Design review of an antibody Fv against a Spongiibacter HPt domain

A histidine on a helix sits at the centre of this site, with an isoleucine one turn away and acidic residues on either side. The target is an HPt domain-containing protein from Spongiibacter, and the binder is an antibody Fv.

Target: MYGRIFTVPNPSHQDINEELRQLQRDYIKKLPGRVTQLVEAWTSNLAQPKEETLQDIYRQAHTIAGTSGVLGIDEVSQAARAIEQVIKERESNDSLSAEETSAAQHSIDILRELSTSSEIKIREINLQRR

Starting design: VH: EVQLVQSGAELKKPGESLKISCKASGYSKNHLVIVWVRQMPGEGLEWMGSIYDGFSFIRYSLSFEGRVTFSVDKSTTTAYLQWSSLKVSDSAIYYCARLLAPGPVVRILDPWGQGTLVTVSS VL: DIVMTQSPSSLSASVGDRVTITCRASQSISNYLNWYQQKPGKAPKVLIYAASSLQSGIPSRFSGSGSGSHFTLTISSLQPEDFATYYCQEDSRSLIFTFGQGTKVEIK

Here is the predicted structure of the unmutated complex.
Amino acid sequence: MYGRIFTVPNPSHQDINEELRQLQRDYIKKLPGRVTQLVEAWTSNLAQPKEETLQDIYRQAHTIAGTSGVLGIDEVSQAARAIEQVIKERESNDSLSAEETSAAQHSIDILRELSTSSEIKIREINLQRR
Amino acid sequence: EVQLVQSGAELKKPGESLKISCKASGYSKNHLVIVWVRQMPGEGLEWMGSIYDGFSFIRYSLSFEGRVTFSVDKSTTTAYLQWSSLKVSDSAIYYCARLLAPGPVVRILDPWGQGTLVTVSS
Amino acid sequence: DIVMTQSPSSLSASVGDRVTITCRASQSISNYLNWYQQKPGKAPKVLIYAASSLQSGIPSRFSGSGSGSHFTLTISSLQPEDFATYYCQEDSRSLIFTFGQGTKVEIK
């Protein structure tokens, strides 16, 4: 019989882009759990405000913002960064004002909705050009 | 405190475009959610949709999706409501309001703008 | 979708009367319910939030009660400035709202 049937995977078709898509899929599956954890920390802080709880919320928001941004999940990254910024720029070290709380709450609500959406937008990341 | 000042009354013809504004004065450094509400003559309040001014995150009611567009200019703290082609049935008062959410249970539309009367007639 | 139904659609009352307005949700909304007052030619203003909490600056003759799917706004002794239209509004979902159709309170 002539000719190989190309059953051997082509490395250029499989490698970088498929690894990225797998990372994106894995992260999206974990995202609801990470956002639930952030919402639990937020609820705890509303019940009992203190600096270490605010710093924990900041750290969680920072991680979600960074990871989502790197993976091209920009709406999630932007919502998490808004939470991060409200806490960073707060007037009082151990509490948020009503306005600061409202600003963070909006972004938490949006983040929660996005984390369970079947229509999360993912930016195309073209690794072959770099 | 934050105040919402809406653009003035409009008299338009069917098929014309229109963009009305809602400017936040007494500016807050924090992100806002602006809500648009329609009130047709002699009728009740009708939620049209909501927009977050931090990025383009928008919710339209089913009645208005595809019929209007919301936008925000963060540099001027101004929200916009626009139609590409007005109908006579778009004649109403249009309110903007800020969503205040100091906690997960408390979500209040406060303040409200003064309203923009839009009249569409041949 | 959540449907909010107010009752009655209108009522006539005298100064000093006790007024009760009800609002029913088509499904449970816990206590995610607000009440607004609107006078002719004016924007609405919030009276009650979270079903029963009185907004700052609102007279104590206004009270709210209920949870789940049945809610009540009560004006204990109607004043001349209370003749207005009253709306319930649910906010159990983020950035999505539903208003009741309104209850007009008129002078008898």
């Amino acid at each position: 019989m002539y000719g190989r049937i190309f059953t051997v995977p082509n490395p250029s078709h499989q490698d970088i882009n498929e690894e990225l898509r797998q990372l994106q899929r894995d992260y999206i599956k974990k995202l609801p759990g990470r956002v639930t954890q952030l919402v639990e920390a937020w609820t705890s802080n509303l019940a009992q405000p203190k600096e270490e709880t605010l710093q924990d919320i900041y750290r969680q928001a920072h991680t979600i913002a960074g990871t989502s941004g790197v993976l091209g999940i920009d709406e999630v990254s932007q919502a998490a960064r808004a939470i991060e910024q409200v806490i960073k720029e707060r007037e009082s070290n151990d509490s948020l004002s009503a306005e600061e709380t409202s600003a963070a709450q909006h972004s938490i609500d949006i983040l929660r909705e996005l984390s369970t959406s079947s229509e999360i937008k993912i930016r195309e990341i073209n690794l072959q050009r770099r | 405190e934050v105040q919402l000042v809406q653009s003035g009354a409009e008299l338009k013809k069917p098929g014309e475009s229109l963009k009305i504004s809602c400017k936040a004065s007494g500016y807050s450094k924090n992100h806002l959610v602006i809500v648009w509400v329609r009130q047709m003559p002699g009728e009740g309040l009708e939620w049209m949709g909501s927009i977050y001014d931090g990025f383009s995150f928008i919710r339209y009611s089913l009645s208005f999706e595809g019929r209007v567009t919301f936008s925000v200019d963060k540099s001027t703290t101004t929200a916009y409501l626009q139609w590409s082609s007005l109908k006579v049935s778009d004649s109403a008062i249009y309110y903007c309001a800020r969503l205040l959410a100091p906690g997960p249970v408390v979500r209040i539309l406060d303040p409200w703008g003064q309203g923009t009367l839009v009249t569409v007639s041949s | 979708d959540i449907v909010m139904t107010q009752s009655p659609s209108s009522l006539s009352a005298s100064v000093g009367d006790r007024v009760t307005i009800t609002c029913r949700a088509s499904q449970s909304i816990s206590n995610y319910l607000n009440w607004y007052q609107q006078k002719p030619g004016k924007a609405p203003k919030v009276l009650i939030y979270a079903a029963s909490s009185l907004q700052s600056g609102i007279p104590s003759r206004f009270s709210g009660s209920g949870s789940g799917s049945h809610f009540t706004l009560t004006i204990s002794s109607l004043q001349p400035e209370d003749f207005a239209t009253y709306y319930c509004q649910e906010d159990s979902r983020s950035l999505i709202f539903t208003f009741g159709q309104g209850t007009k309170v008129e002078i008898k």

All structures and binding outcomes here are computed predictions, with no laboratory measurement behind them. Numbering is sequential along each chain. Binder residues carry VH or VL, and unprefixed residues belong to the target.

At the start, VH Val33, VH Tyr52 and VH Leu99 surround that histidine, His106, while VH Tyr52, VH Phe57 and VL Leu95 cover Ile110. Each step modifies the best design so far.

1. VH Ser56 to Asn changes a CDR-H2 residue that only grazes Glu75. For predicted binding, the swap is inconsequential, and serine stays. The asparagine finds no lasting partner, which suggests that this position contributes little directly.

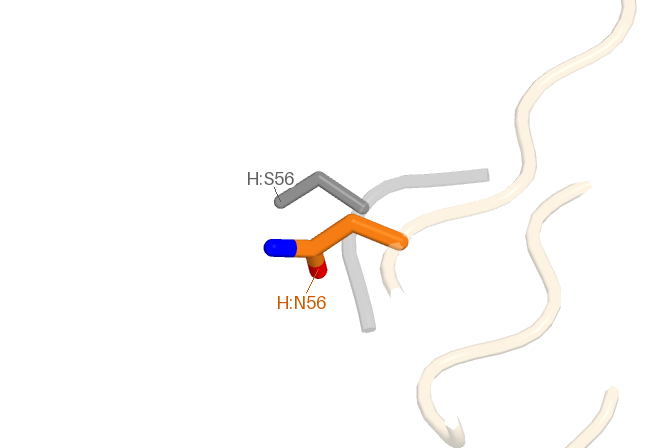
VH Ser56 to Asn, with the old binder laid onto the new pose, the old side chain gray and the new orange; target residues, blue elsewhere, are too distant to draw. In every panel, a dashed line is a polar contact in that particular model; the text counts only contacts that most of the models share.

2. VH Arg107 to Lys alters the CDR-H3 residue that forms a salt bridge with Asp109. This variant is predicted to bind more strongly than the best design so far and is carried forward. Lysine keeps the bridge, while VH Ser28 loses Glu99 and VH Pro104 loses Leu46. The smaller cation may fit better, though the contacts do not explain the gain.

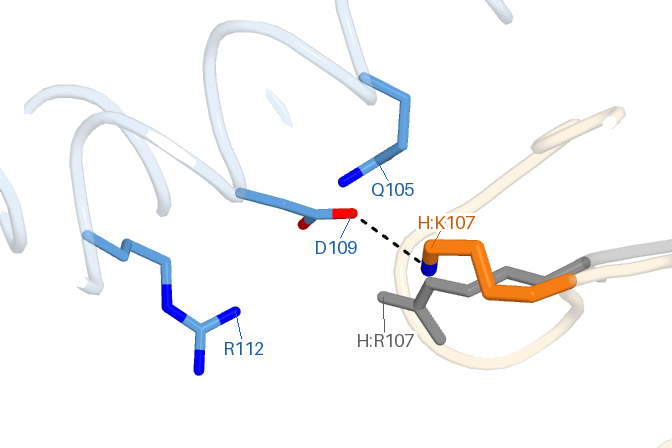
VH Arg107 to Lys, with Gln105, Asp109 and Arg112.

3. VH Arg98 to Thr replaces a residue at the base of CDR-H3 that pairs with Glu99. Set against the best design so far, the variant is a far weaker binder in the prediction and is dropped. No reliable pose emerges. Threonine cannot form the salt bridge and may also support the loop less well.

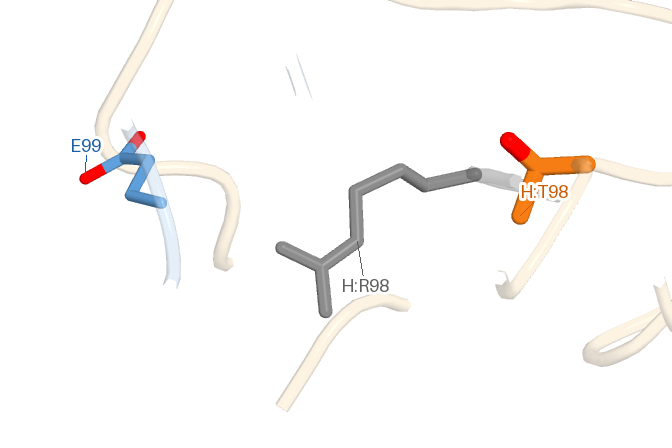
VH Arg98 to Thr, with Glu99.

4. VH Phe55 to Leu, VH Arg98 to Tyr and VH Pro104 to Leu come together. The phenylalanine rests on Gln78, Ala79 and Ile110, the arginine pairs with Glu99, and the proline meets Gln105. For modelled binding, the combination is very harmful and is discarded. Both leucines retain the old contacts and add to them, but the tyrosine only brushes Glu99 and Ser102. Losing the arginine is the likeliest cause, given step 3, though it is not isolated here.

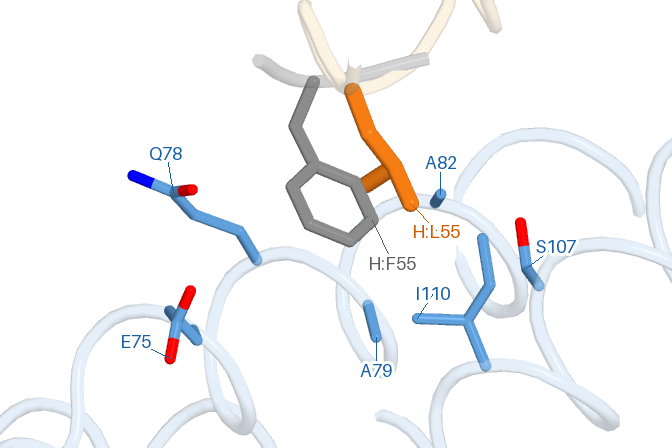
VH Phe55 to Leu, with Gln78, Ala79, Ala82 and Ile110.

5. VH His31 to Tyr and VH Phe57 to Tyr change two rings, the first skimming Ala82, Gln85 and Ala103, the second lying on Ile110. The variant is expected to bind more strongly than the best design so far, and both swaps are kept. VH Tyr31 settles against Ala82 and Val86, while VH Tyr57 stays on Ile110. Better coverage of a nonpolar patch is plausible, but either swap could be responsible.

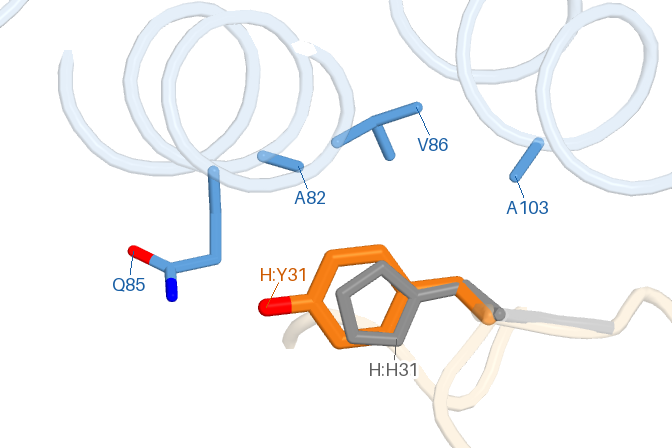
VH His31 to Tyr, with Ala82, Gln85, Val86 and Ala103.

6. VH Val33 to Ala trims a CDR-H1 side chain that touches His106. Compared with the best design so far, the variant is predicted to be an equivalent binder and is not adopted. Alanine still reaches His106, so a methyl group seems sufficient. VH Tyr31 gains Ala103 and a hydrogen bond to Glu89, while VH Asn30 leaves Glu100 and VH Arg98 loses its bridge.

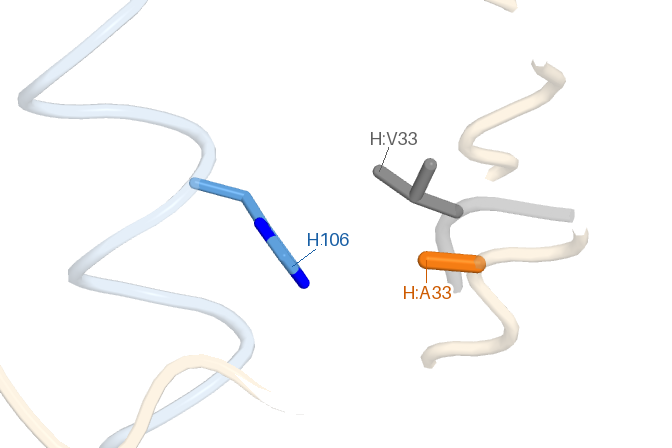
VH Val33 to Ala, with His106.

7. VH Phe55 to Arg, VH Tyr57 to Lys and VL Arg93 to Tyr redistribute charge. Both old rings cover Ile110, the phenylalanine also meets Gln78 and Ala79, and the arginine grazes Glu113. For computed binding, the set is very harmful and is dropped. The pose is too uncertain to read. Charged side chains probably suit Ile110 poorly, though the VL swap may contribute.

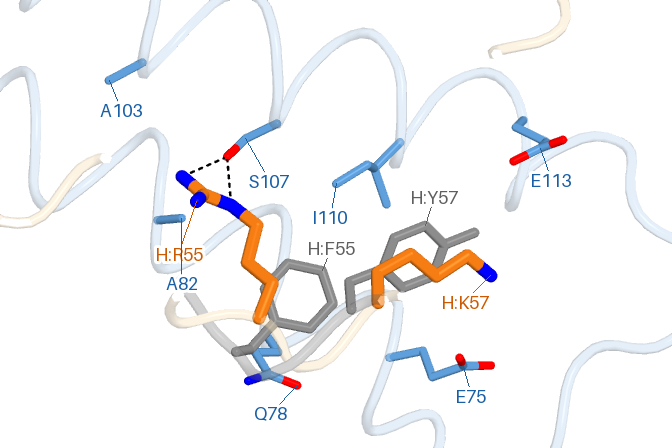
VH Phe55 to Arg and VH Tyr57 to Lys, with Gln78, Ala82, Ile110 and Glu113.

8. VH Leu99 to Gln, VH Gly103 to Phe and VL Ser94 to Val alter both CDR3 loops. The leucine holds His106 by packing and a backbone hydrogen bond, the glycine skims Leu46 and Gln105, and the serine meets Asp109 and Glu113. This variant is modelled as weaker than the best design so far and is set aside. Glutamine preserves the His106 contacts, phenylalanine finds no stable partner, and valine adds Ile110 but loses a backbone hydrogen bond to Glu113. Burying a polar amide or leaving a ring unpartnered could explain the cost.

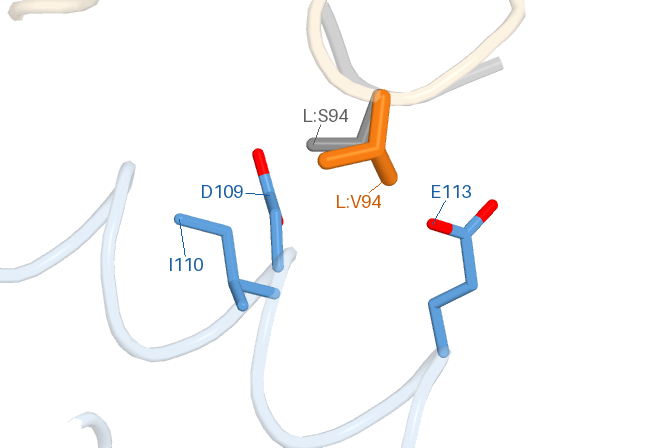
VL Ser94 to Val, with Asp109, Ile110 and Glu113.

9. VH Gly103 to Pro and VH Lys107 to Arg change the glycine near Leu46 and Gln105 and the lysine paired with Asp109. Against the best design so far, the variant is predicted to be a much weaker binder and is discarded. Proline reaches Thr101 and arginine keeps the bridge, but VH Pro104 leaves Gln105. Reversing step 2 probably costs something, and proline may distort the loop.

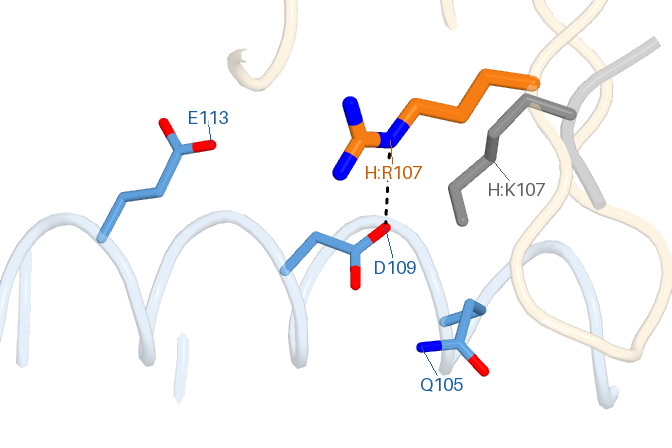
VH Lys107 to Arg, with Gln105, Asp109 and Glu113.

10. VH Tyr31 to Asn and VH Pro104 to Thr replace the ring on Ala82 and Val86 and the ring on Gln105. For predicted binding, the pair is harmful, and neither is kept. Asparagine scarcely reaches Ala103, and threonine only brushes Gln105. Lost packing at either position probably outweighs the contacts gained elsewhere.

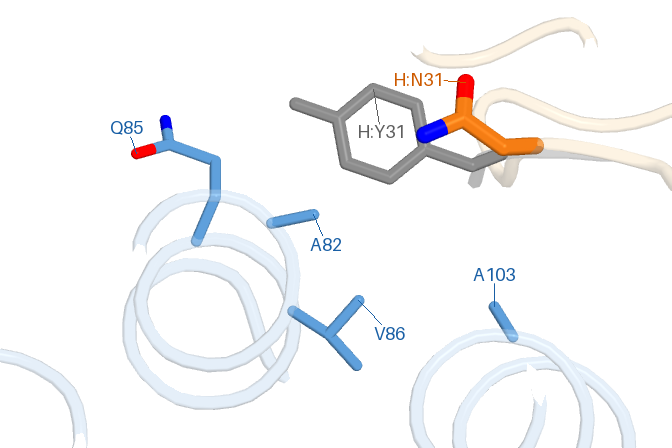
VH Tyr31 to Asn, with Ala82, Gln85, Val86 and Ala103.

11. VH Val33 to Ala, VH Gly54 to Ala and VL Ser94 to Pro span three loops. The valine touches His106, the glycine has no steady partner, and the serine meets Asp109 and Glu113. This variant is computed to bind more strongly than the best design so far, and all three swaps are carried forward. VH Ala33 keeps His106, VH Ala54 grazes Ala82, and VL Pro94 adds Ile110. VH Tyr31 again gains Glu89 and Ala103. Since VH Val33 to Ala is neutral alone, the benefit probably involves the other swaps, perhaps through stiffer loops or fuller coverage of Ile110.

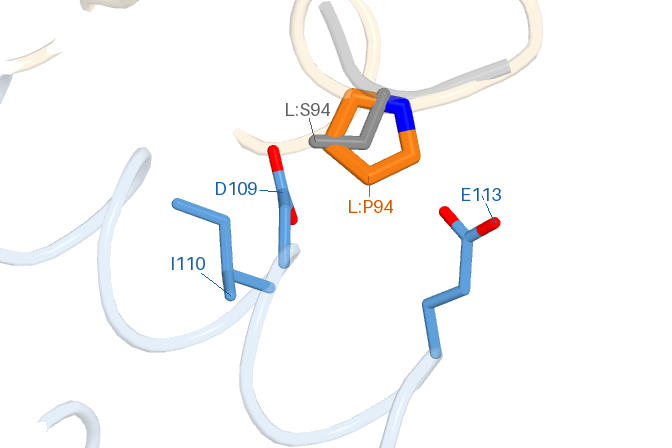
VL Ser94 to Pro, with Asp109, Ile110 and Glu113.

12. VH Leu100 to Phe and VH Pro102 to Leu change marginal contacts, the leucine's with Ser102 and His106 and the proline's with Leu46 and Thr101. Beside the best design so far, the variant is an equivalent binder in the prediction and is not adopted. Phenylalanine lies against Ala98 and Ser102, while the new leucine makes no lasting contact. VH Ala33 and VH Ala101 lose His106, possibly offsetting the new packing.

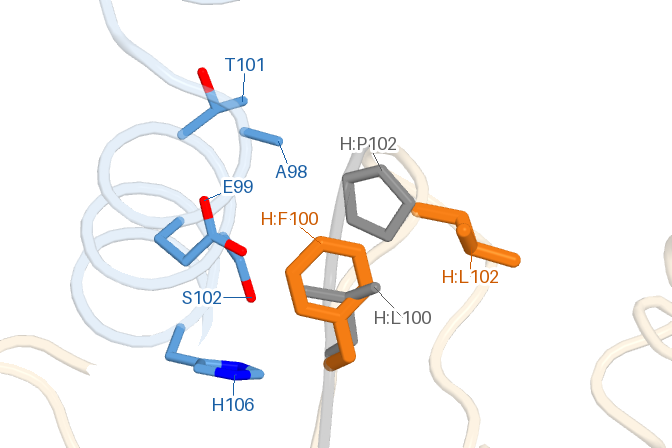
VH Leu100 to Phe and VH Pro102 to Leu, with Ala98, Thr101, Ser102 and His106.

13. VH Tyr31 to Glu, VH Lys107 to Gln and VL Arg93 to Met make the binder more negative. The tyrosine contacts Val86, Ala103 and Glu89, the lysine pairs with Asp109, and the arginine now pairs with Glu113. For expected binding, the set is very harmful and is dropped. No dependable pose results. Removing two cations and adding an acid near Glu89 probably repels this acidic surface, though the effects cannot be separated.

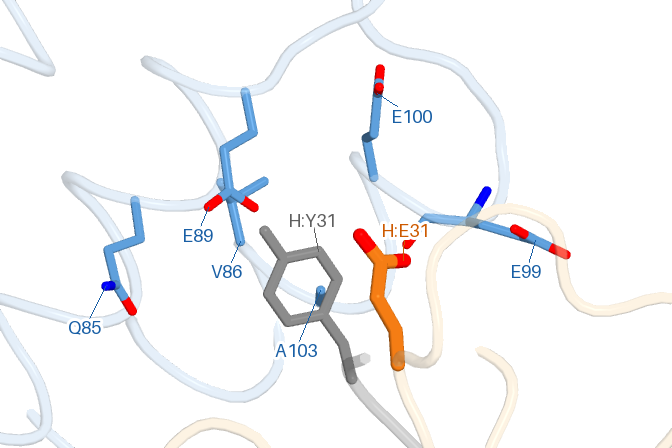
VH Tyr31 to Glu, laid onto the earlier design's pose, with Val86, Glu89, Glu99 and Ala103.

14. VH Leu100 to Phe and VL Ser53 to Thr change the leucine skimming Ser102 and His106 and a serine with no steady partner. In predicted binding, the variant is about the same as the best design so far, which stands. Phenylalanine again meets Ala98 and Ser102 as VH Ala101 loses His106, suggesting an even trade. Threonine adds no stable contact.

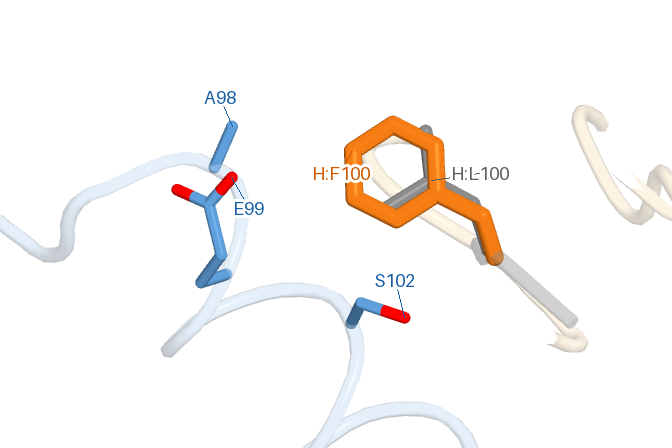
VH Leu100 to Phe, with Ala98, Glu99 and Ser102.

The best design overall comes from step 11 and is predicted to bind far more strongly than the start, with a confidently modelled interface. It carries VH His31 to Tyr, VH Val33 to Ala, VH Gly54 to Ala, VH Phe57 to Tyr, VH Arg107 to Lys and VL Ser94 to Pro.

Final design: VH: EVQLVQSGAELKKPGESLKISCKASGYSKNYLAIVWVRQMPGEGLEWMGSIYDAFSYIRYSLSFEGRVTFSVDKSTTTAYLQWSSLKVSDSAIYYCARLLAPGPVVKILDPWGQGTLVTVSS VL: DIVMTQSPSSLSASVGDRVTITCRASQSISNYLNWYQQKPGKAPKVLIYAASSLQSGIPSRFSGSGSGSHFTLTISSLQPEDFATYYCQEDSRPLIFTFGQGTKVEIK

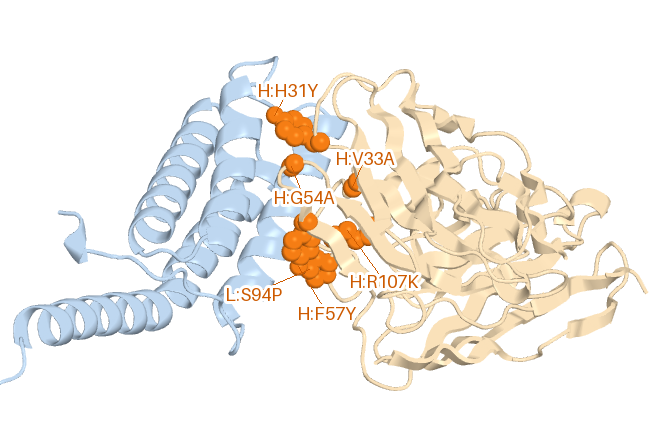
The final complex, with the target pale blue, the binder pale orange and side chains that differ from the start as orange spheres.

The predictions favor a binder that encloses His106 with VH Tyr52, VH Leu99 and small side chains at VH 33 and VH 101. They favor covering Ile110 with aromatic rings at VH 55 and VH 57, alongside VL Pro94 and VL Leu95, and reaching Val86 and Glu89 with VH Tyr31. Among the charges, they favor lysine over arginine at VH 107 facing Asp109, and VL Arg93 facing Glu113. They also favor keeping VH Arg98, perhaps for loop support, since its bridge to Glu99 disappears in step 6 without a net penalty.

The changes to avoid, inferred from combined swaps, are charged replacements for the rings on Ile110, a short polar or acidic residue at VH 31, loss of the cations facing the target's acids, and bulky or rigid replacements for VH Gly103.